A nanobody against a putative polyhydroxyalkanoic acid system protein

The surface this nanobody covers is a patch of helices and loops on a putative polyhydroxyalkanoic acid system protein from Nannocystis. Leucine, phenylalanine and proline side chains lie there among the long, charged side chains of lysine and arginine. All structures and outcomes described here are computed, and none is measured in an experiment.

The target, possibly one domain of the full protein: MAQIDIRRANPLGKAAARERTEALARRLEAKFDIRWQWRGDDLAFNAPQGPARGTTGTISVDDAHVRVQVTLPLLLRAFRGRVEDRVNDELNKLLA

The starting nanobody: EVQLVESGGGLVQAGGSLRLSCVASGITEPSPFFAWYRQPPGNERDWVATILLRNTHYADSVKGRFTVSRDNAKNTLYLQMNSLEPEDTATYYCWDVLSFIWGQGTLVTVSS

Predicted starting complex, target first:
Amino acid sequence: MAQIDIRRANPLGKAAARERTEALARRLEAKFDIRWQWRGDDLAFNAPQGPARGTTGTISVDDAHVRVQVTLPLLLRAFRGRVEDRVNDELNKLLA
Amino acid sequence: EVQLVESGGGLVQAGGSLRLSCVASGITEPSPFFAWYRQPPGNERDWVATILLRNTHYADSVKGRFTVSRDNAKNTLYLQMNSLEPEDTATYYCWDVLSFIWGQGTLVTVSS
């Protein structure tokens, strides 16, 4: 399933966390050429080209938690630990 | 601290070639994952090419004309640019994808 599955407590509340999640998605779009869309409170994303090509995932937001699930293409799985560290850093920034 | 320094930019006539270099310093371990981006004047930054270990991928606009490579002994990433066109004019950046470290950029100007 997802190689990365991280859940954090959400001190911001759903509305604020949702806004910051969208801001994160826009930064990732600029850097990694990701495409994204909201499906309810889940932000679904994928990278059709660029350095993250083949990556898919979901950022789920509710009042209690923010959860990031990432499925990596075969070549990136060898670097799962480094990708997970980066995801944790981005979640730290998002929830600061 | 890790730093990336690009060089090799300059003015070249259409149809010409340039090789850009990106030298990594302050590293404890070589990064396996780099990308080249470019920012045309007045436009946003665009992805050009990626190297992950030995695997390379290119934007459609540069396929067949640009080649990325690396020299691990020198901690240097290269971008060989052939058959240059005026639309290739941009500031070129290298990027360590896993650490989010960018170089300062090197300007390439392609004249007709």

Residues are numbered sequentially along each chain, without an antibody numbering scheme. Every edit is in the binder, and each mutant is made from and compared with the parent sequence, the best design up to that point.

Mutant 1. Glu29Gln/Asn55Lys/Leu98Trp scores far below the parent sequence. In the parent, binder Glu29 forms a salt bridge with target Arg82, and binder Leu98 rests against that same arginine, while binder Asn55 touches target Leu75. Losing an acid and adding a lysine may suit this basic surface poorly, but the mutant has no reliable modelled position on the target to confirm it.

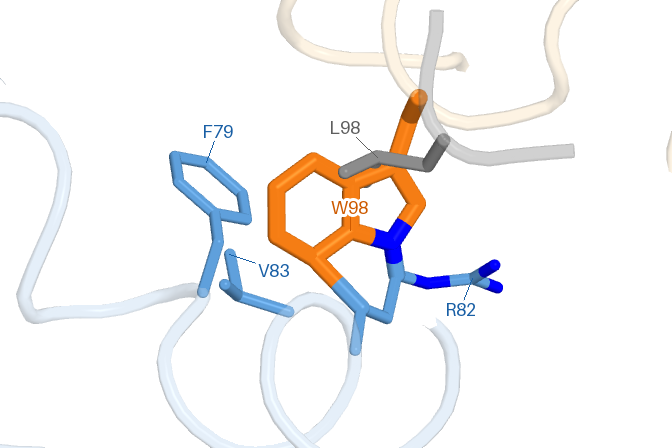
Leu98Trp near target Phe79, Arg82 and Val83, with the old side chain in gray, the new one in orange and target residues in blue. Dashes in these pictures mark polar contacts in a single prediction; only those that persist from model to model count as bonds in the text.

Mutant 2. Leu52Phe is strongly disfavored by the calculation. Binder Leu52, in CDR2, nestles against target Leu75, Leu76 and Phe79, and with phenylalanine the complex becomes uncertain. Both side chains are hydrophobic, so the likely problem is shape: a broad, rigid ring may not fit here.

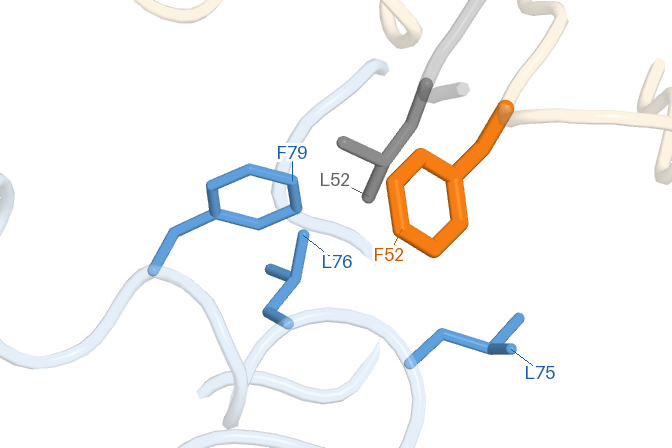
Leu52Phe beside target Leu75, Leu76 and Phe79.

Mutant 3. Asn55Phe/Leu98Asp/Phe100Tyr is predicted to bind much more weakly. In the parent's CDR3, Leu98 lies against target Arg82, and Phe100 against target Lys31, Phe32 and Arg86. Aspartate might seem a natural partner for arginine, but it gives up leucine's nonpolar surface. With three edits and no dependable model of the complex, the cause stays open.

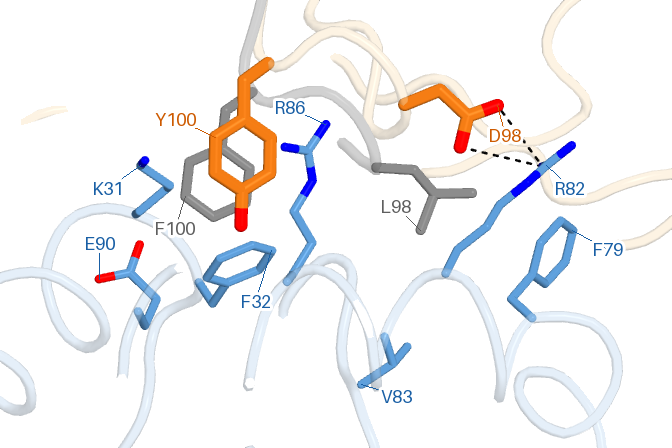
Phe100Tyr and Leu98Asp with target Lys31, Phe32, Arg82 and Arg86.

Mutant 4. Val97Met/Leu98Ser falls far below the parent sequence in the calculation. Binder Val97 sits against target Phe32 and Pro51, where methionine may be too long, and serine offers target Arg82 less surface than leucine does. Either could matter, and the mutant's placement is too uncertain to tell.

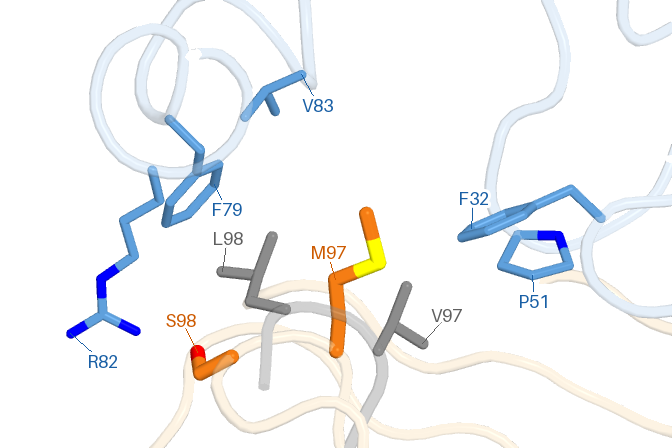
Val97Met and Leu98Ser, laid onto the parent's pose, near target Phe32, Pro51 and Arg82.

Mutant 5. Asn55Val/His57Ile/Phe100Leu scores below the parent sequence. Binder His57 hydrogen-bonds to target Arg53, which an isoleucine side chain cannot do, and leucine at binder position 100 removes the ring beside target Phe32. Both are plausible costs, though no trustworthy structure emerges to show them.

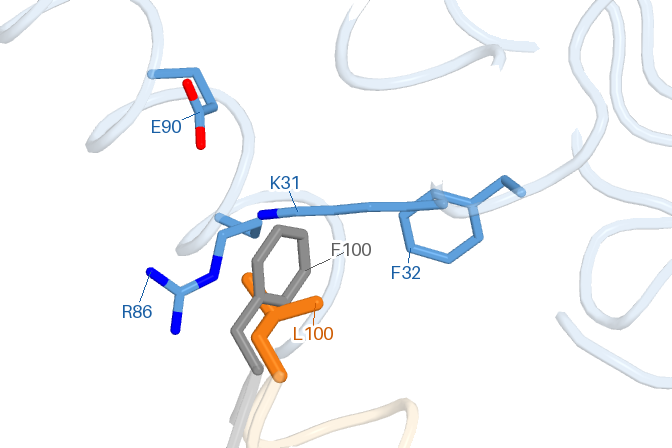
Phe100Leu near target Lys31, Phe32, Arg86 and Glu90.

Mutant 6. The calculation heavily disfavors Phe33Gln/Leu53Phe/Ser99Gly. Binder Phe33, in CDR1, contacts target Pro51 and Leu76, binder Leu53 leans on target Phe79, and binder Ser99 only grazes target Arg86. Putting polar glutamine against nonpolar partners is one possible cause, but the new contacts cannot be established.

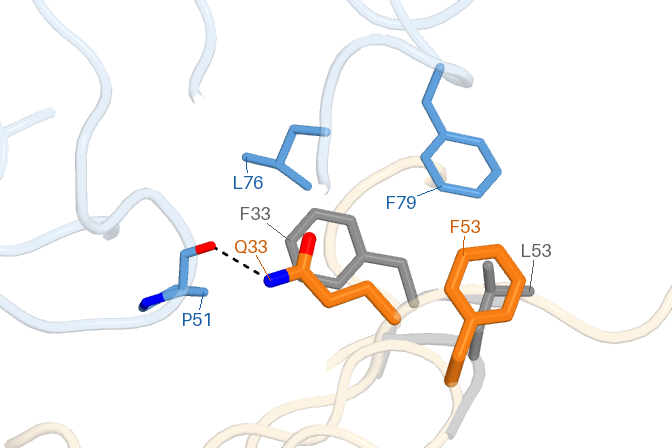
Phe33Gln and Leu53Phe with target Pro51, Leu76 and Phe79.

Mutant 7. Ser99Gln scores about level with the parent sequence and is not kept. The binder's glutamine trades a faint contact with target Arg86 for a faint one with target Arg82. Binder Trp95 also loses touch with target Lys31, and binder Val97 with target Phe32. The side chain at position 99 appears to contribute little.

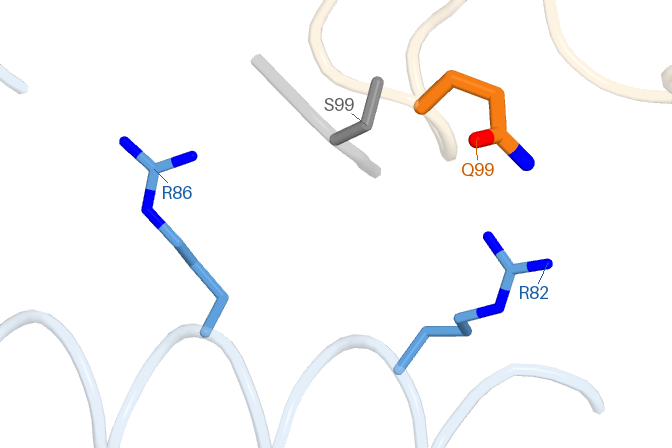
Ser99Gln near target Arg82 and Arg86.

Mutant 8. For Leu98Ile/Phe100Pro, predicted binding is much weaker. Besides its side-chain contact, binder Leu98 makes a backbone hydrogen bond to target Arg86. A nearby proline could distort that stretch of CDR3 while also removing the ring that meets target Phe32. This remains an inference, since the mutant cannot be placed reliably.

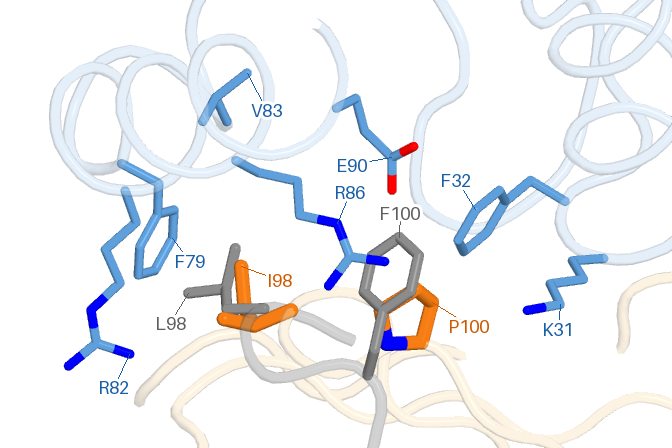
Phe100Pro and Leu98Ile with target Lys31, Phe32, Arg82 and Arg86.

Mutant 9. Phe33Leu/Phe100Arg scores far below the parent sequence, and its complex is poorly defined. Two binder rings go at once, one from target Pro51 and Leu76, the other from target Lys31, Phe32 and Arg86. The new arginine may also be repelled by the basic residues in that second group.

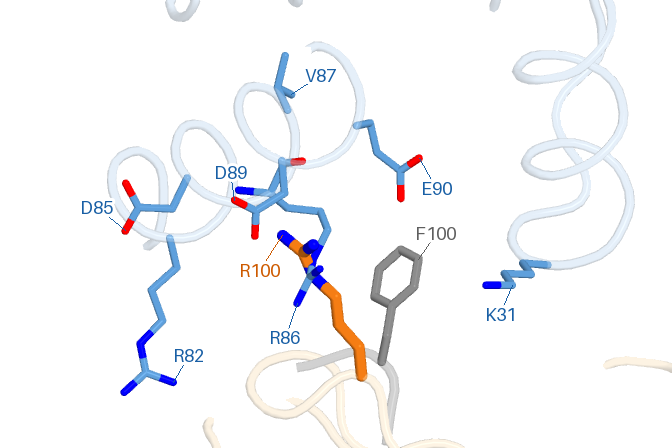
Phe100Arg, laid onto the parent's pose, near target Lys31, Arg86, Asp89 and Glu90.

Mutant 10. Thr50Met/Leu53Met/His57Asp is disfavored by a wide margin in the calculation. In the parent, these CDR2 residues meet target Pro51, Phe79 and Arg53, respectively. Aspartate could in principle pair with the arginine, but no convincing complex is found, and the old contacts alone do not explain the drop.

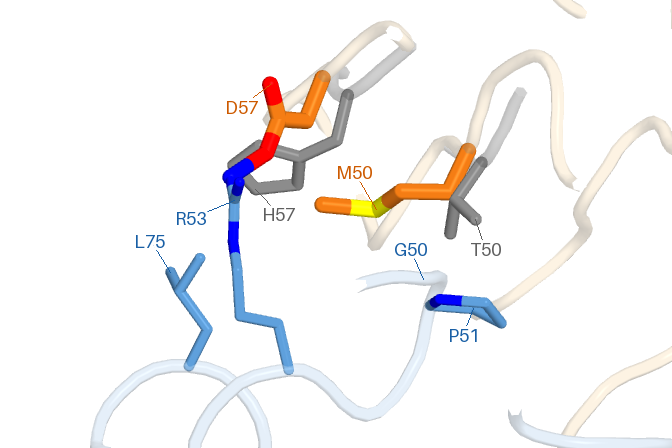
Thr50Met and His57Asp near target Gly50, Pro51, Arg53 and Leu75.

Mutant 11. Phe33Tyr/Leu52Gly/Leu53Ala is predicted to bind far more weakly. Glycine and alanine strip away most of the CDR2 surface that covers target Leu75, Leu76 and Phe79, which seems a likely cost. The arrangement of the mutant is uncertain, and the tyrosine's own effect cannot be separated.

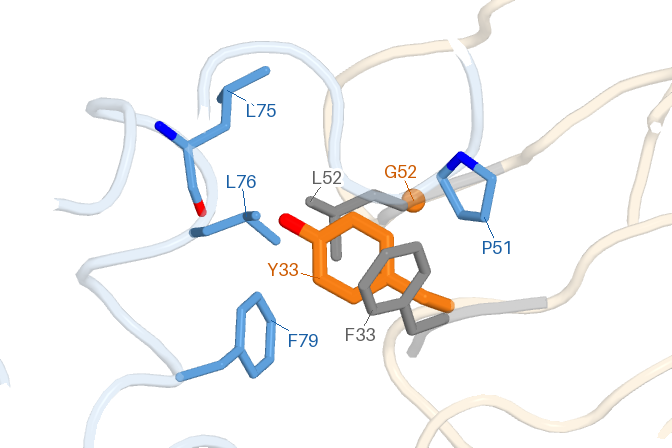
Phe33Tyr and Leu52Gly, laid onto the parent's pose, with target Pro51, Leu75, Leu76 and Phe79.

Mutant 12. Thr50Ala/Leu52Phe/Leu98Tyr scores far below the parent sequence, again without a credible binding geometry. Leu52Phe causes a large drop by itself in mutant 2, so this result says little about alanine beside target Pro51 or tyrosine beside target Arg82, except that they do not rescue it.

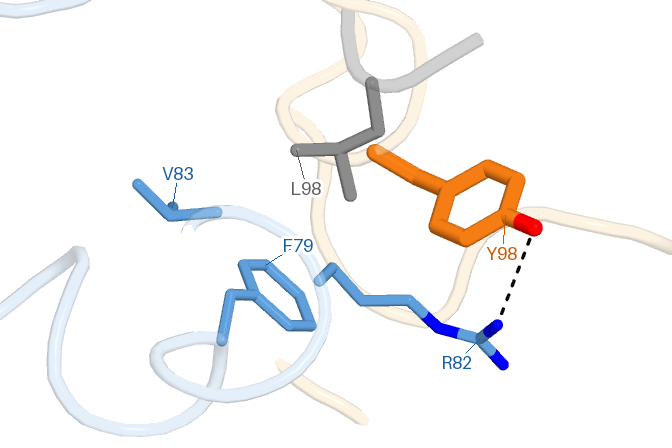
Leu98Tyr near target Phe79, Arg82 and Val83.

Mutant 13. Leu52Val is favored by the calculation and gives the new parent sequence. The binder's valine keeps contact with target Leu75 and Phe79 but no longer reaches target Leu76, while binder Phe33 gains contact with target Phe79. Taken with mutant 2, this suggests a tight space where a compact hydrophobic side chain lets its neighbors settle closer.

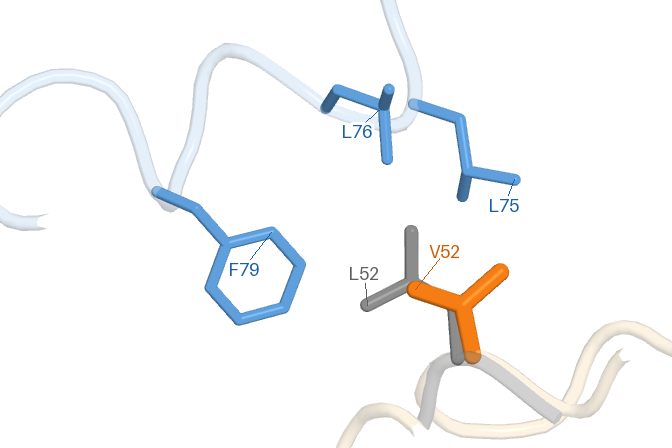
Leu52Val beside target Leu75, Leu76 and Phe79.

Mutant 14. Pro30Gly/Phe100Trp is predicted to bind more tightly, and both edits join Val52 in the parent sequence. In the preceding parent, binder Phe100 touches target Phe32 and Arg86. Tryptophan keeps these and also reaches target Leu28, Lys31 and Glu90, and binder Ser99 gains a backbone hydrogen bond to target Arg86. The wider ring plausibly covers more of the target's helices. Binder position 30 has no lasting contact before or after, but glycine could relax CDR1, so the credit cannot be divided.

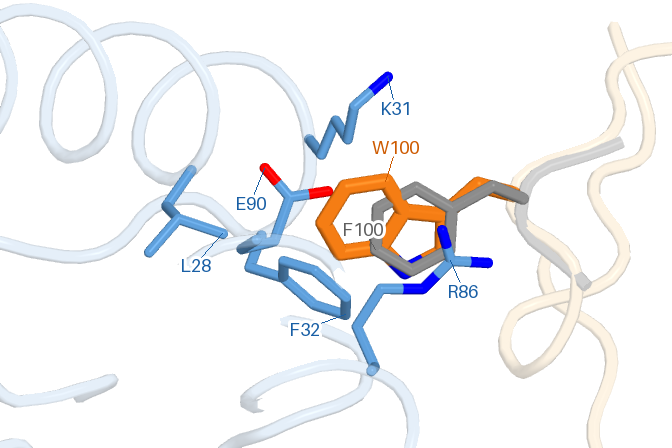
Phe100Trp among target Leu28, Lys31, Phe32, Arg86 and Glu90.

Mutant 15. Phe33Ala/Trp95Lys/Ser99Phe is strongly disfavored by the calculation. Binder Phe33 covers target Pro51, Leu76 and Phe79, and binder Trp95 covers target Lys31, Phe32 and Pro51. Removing both rings probably hollows out the interface, with a new positive charge near target Lys31 as well, though the resulting complex is unresolved.

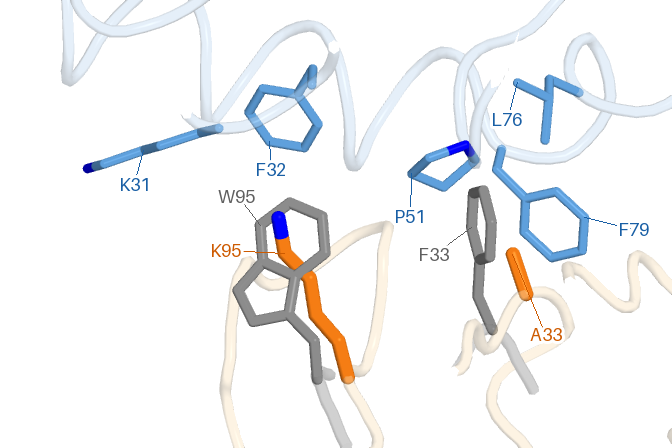
Trp95Lys and Phe33Ala with target Lys31, Phe32, Pro51, Leu76 and Phe79.

Mutant 16. Asn55Phe/Ser99Trp/Trp100Gly scores below the parent sequence. Binder Gly100 keeps none of the tryptophan's contacts, and binder Trp95 loses target Pro51. Binder Trp99 lies against target Arg82 in place of the backbone bond to target Arg86, while binder Phe55 touches target Leu75 as asparagine does. New rings elsewhere apparently do not compensate for what is lost.

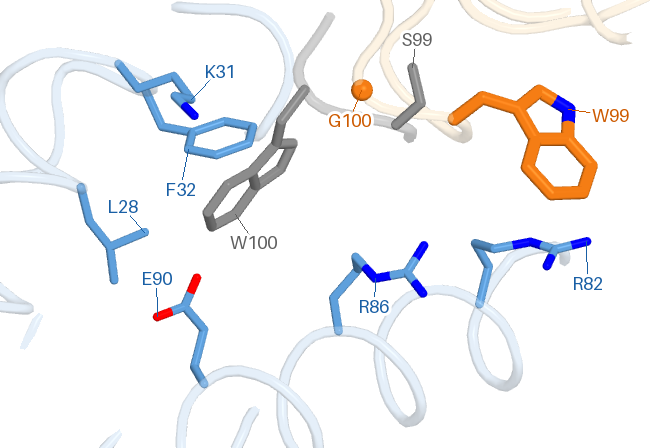
Trp100Gly and Ser99Trp near target Leu28, Phe32, Arg82 and Arg86.

Mutant 17. With Leu98Arg, the design is predicted to bind much more weakly. Binder Leu98 now rests against target Phe79 and Arg82, and the mutant has no well-defined position on the target. Arginine probably both spoils the nonpolar fit and repels target Arg82. Every replacement tried here belongs to a much lower-scoring mutant, but only this one is tested alone.

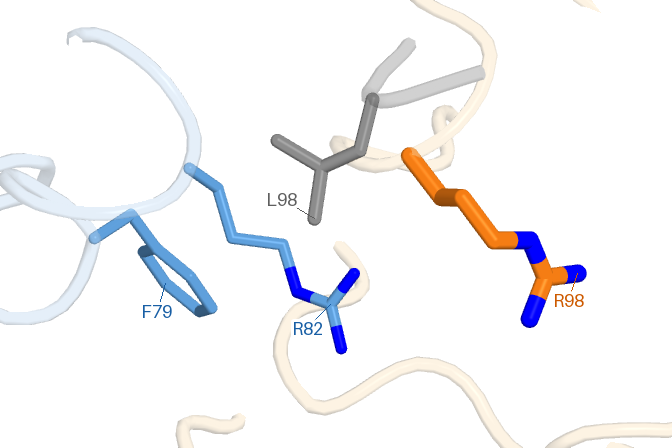
Leu98Arg beside target Phe79 and Arg82.

Mutant 18. Pro32Val/Phe33Trp/Arg54Asp scores above the parent sequence, and all three edits are kept. Binder Trp33 retains target Pro51, Leu76 and Phe79, adds target Ala52 and Val83, and hydrogen-bonds to the backbone of target Pro51. Binder Val52 regains target Leu76, and binder His57 bonds to the backbone of target Gly50. Binder Val32 only brushes target Phe79, where proline makes firmer contact, and binder position 54 has no persistent contact in either form. Tryptophan is the most visible explanation, but loop shape or the charge reversal may contribute.

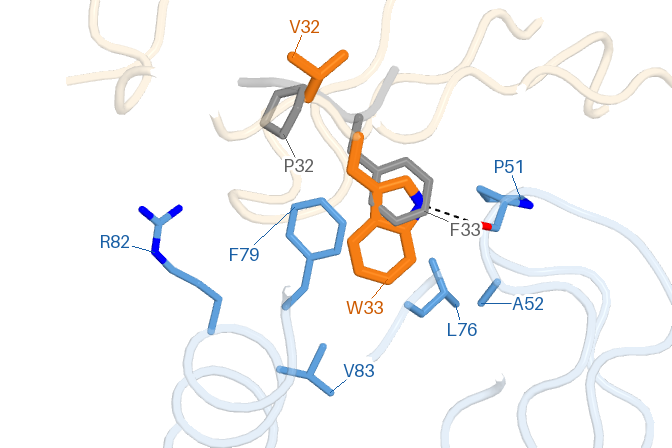
Phe33Trp and Pro32Val with target Pro51, Ala52, Leu76, Phe79 and Val83.

The best design overall is mutant 18, which carries Pro30Gly/Pro32Val/Phe33Trp/Leu52Val/Arg54Asp/Phe100Trp. It scores far above the starting nanobody, and its interface is predicted with confidence.

Its sequence: EVQLVESGGGLVQAGGSLRLSCVASGITEGSVWFAWYRQPPGNERDWVATIVLDNTHYADSVKGRFTVSRDNAKNTLYLQMNSLEPEDTATYYCWDVLSWIWGQGTLVTVSS

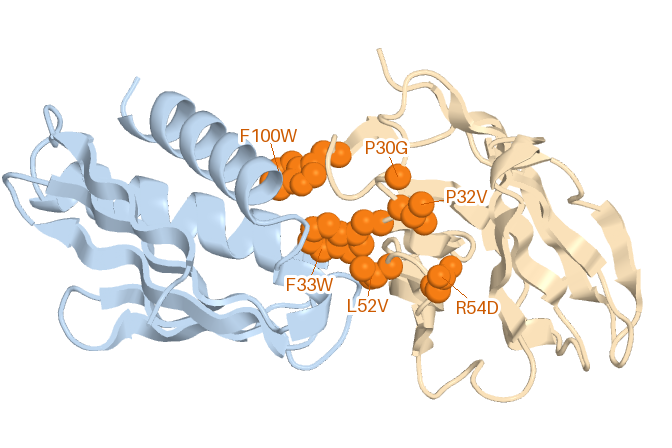
The whole final complex, with the target in pale blue, the binder in pale orange and side chains that differ from the start as orange spheres.

For this target, the predictions favor broad aromatic side chains at two binder positions. Trp33 spans target Pro51, Leu76, Phe79 and Val83 while bonding to the loop backbone, and Trp100 covers target Leu28, Lys31, Phe32, Arg86 and Glu90. Each arrives with other edits, so their individual benefits are inferred. Binder position 52 does best with compact, hydrophobic valine against target Leu75, Leu76 and Phe79, and position 98 with leucine against target Phe79 and Arg82.

Around these, binder Trp95 and Val97 bridge target Phe32 and Pro51, framework Tyr37 and Trp47 also enclose that proline, and binder Leu53 meets target Phe79. Polar binder groups line the edges: Thr28 and Ser31 hydrogen-bond to target Arg82, Tyr37 to the backbone of target Lys31, and His57 to the backbone of target Gly50, while Ser99 makes a backbone bond to target Arg86.

The clearest things the predictions disfavor are phenylalanine at binder position 52 and arginine at 98. The combined edits also argue, less directly, against removing the binder's rings at 33, 95 and 100 or placing positive charge beside the target's lysine and arginines.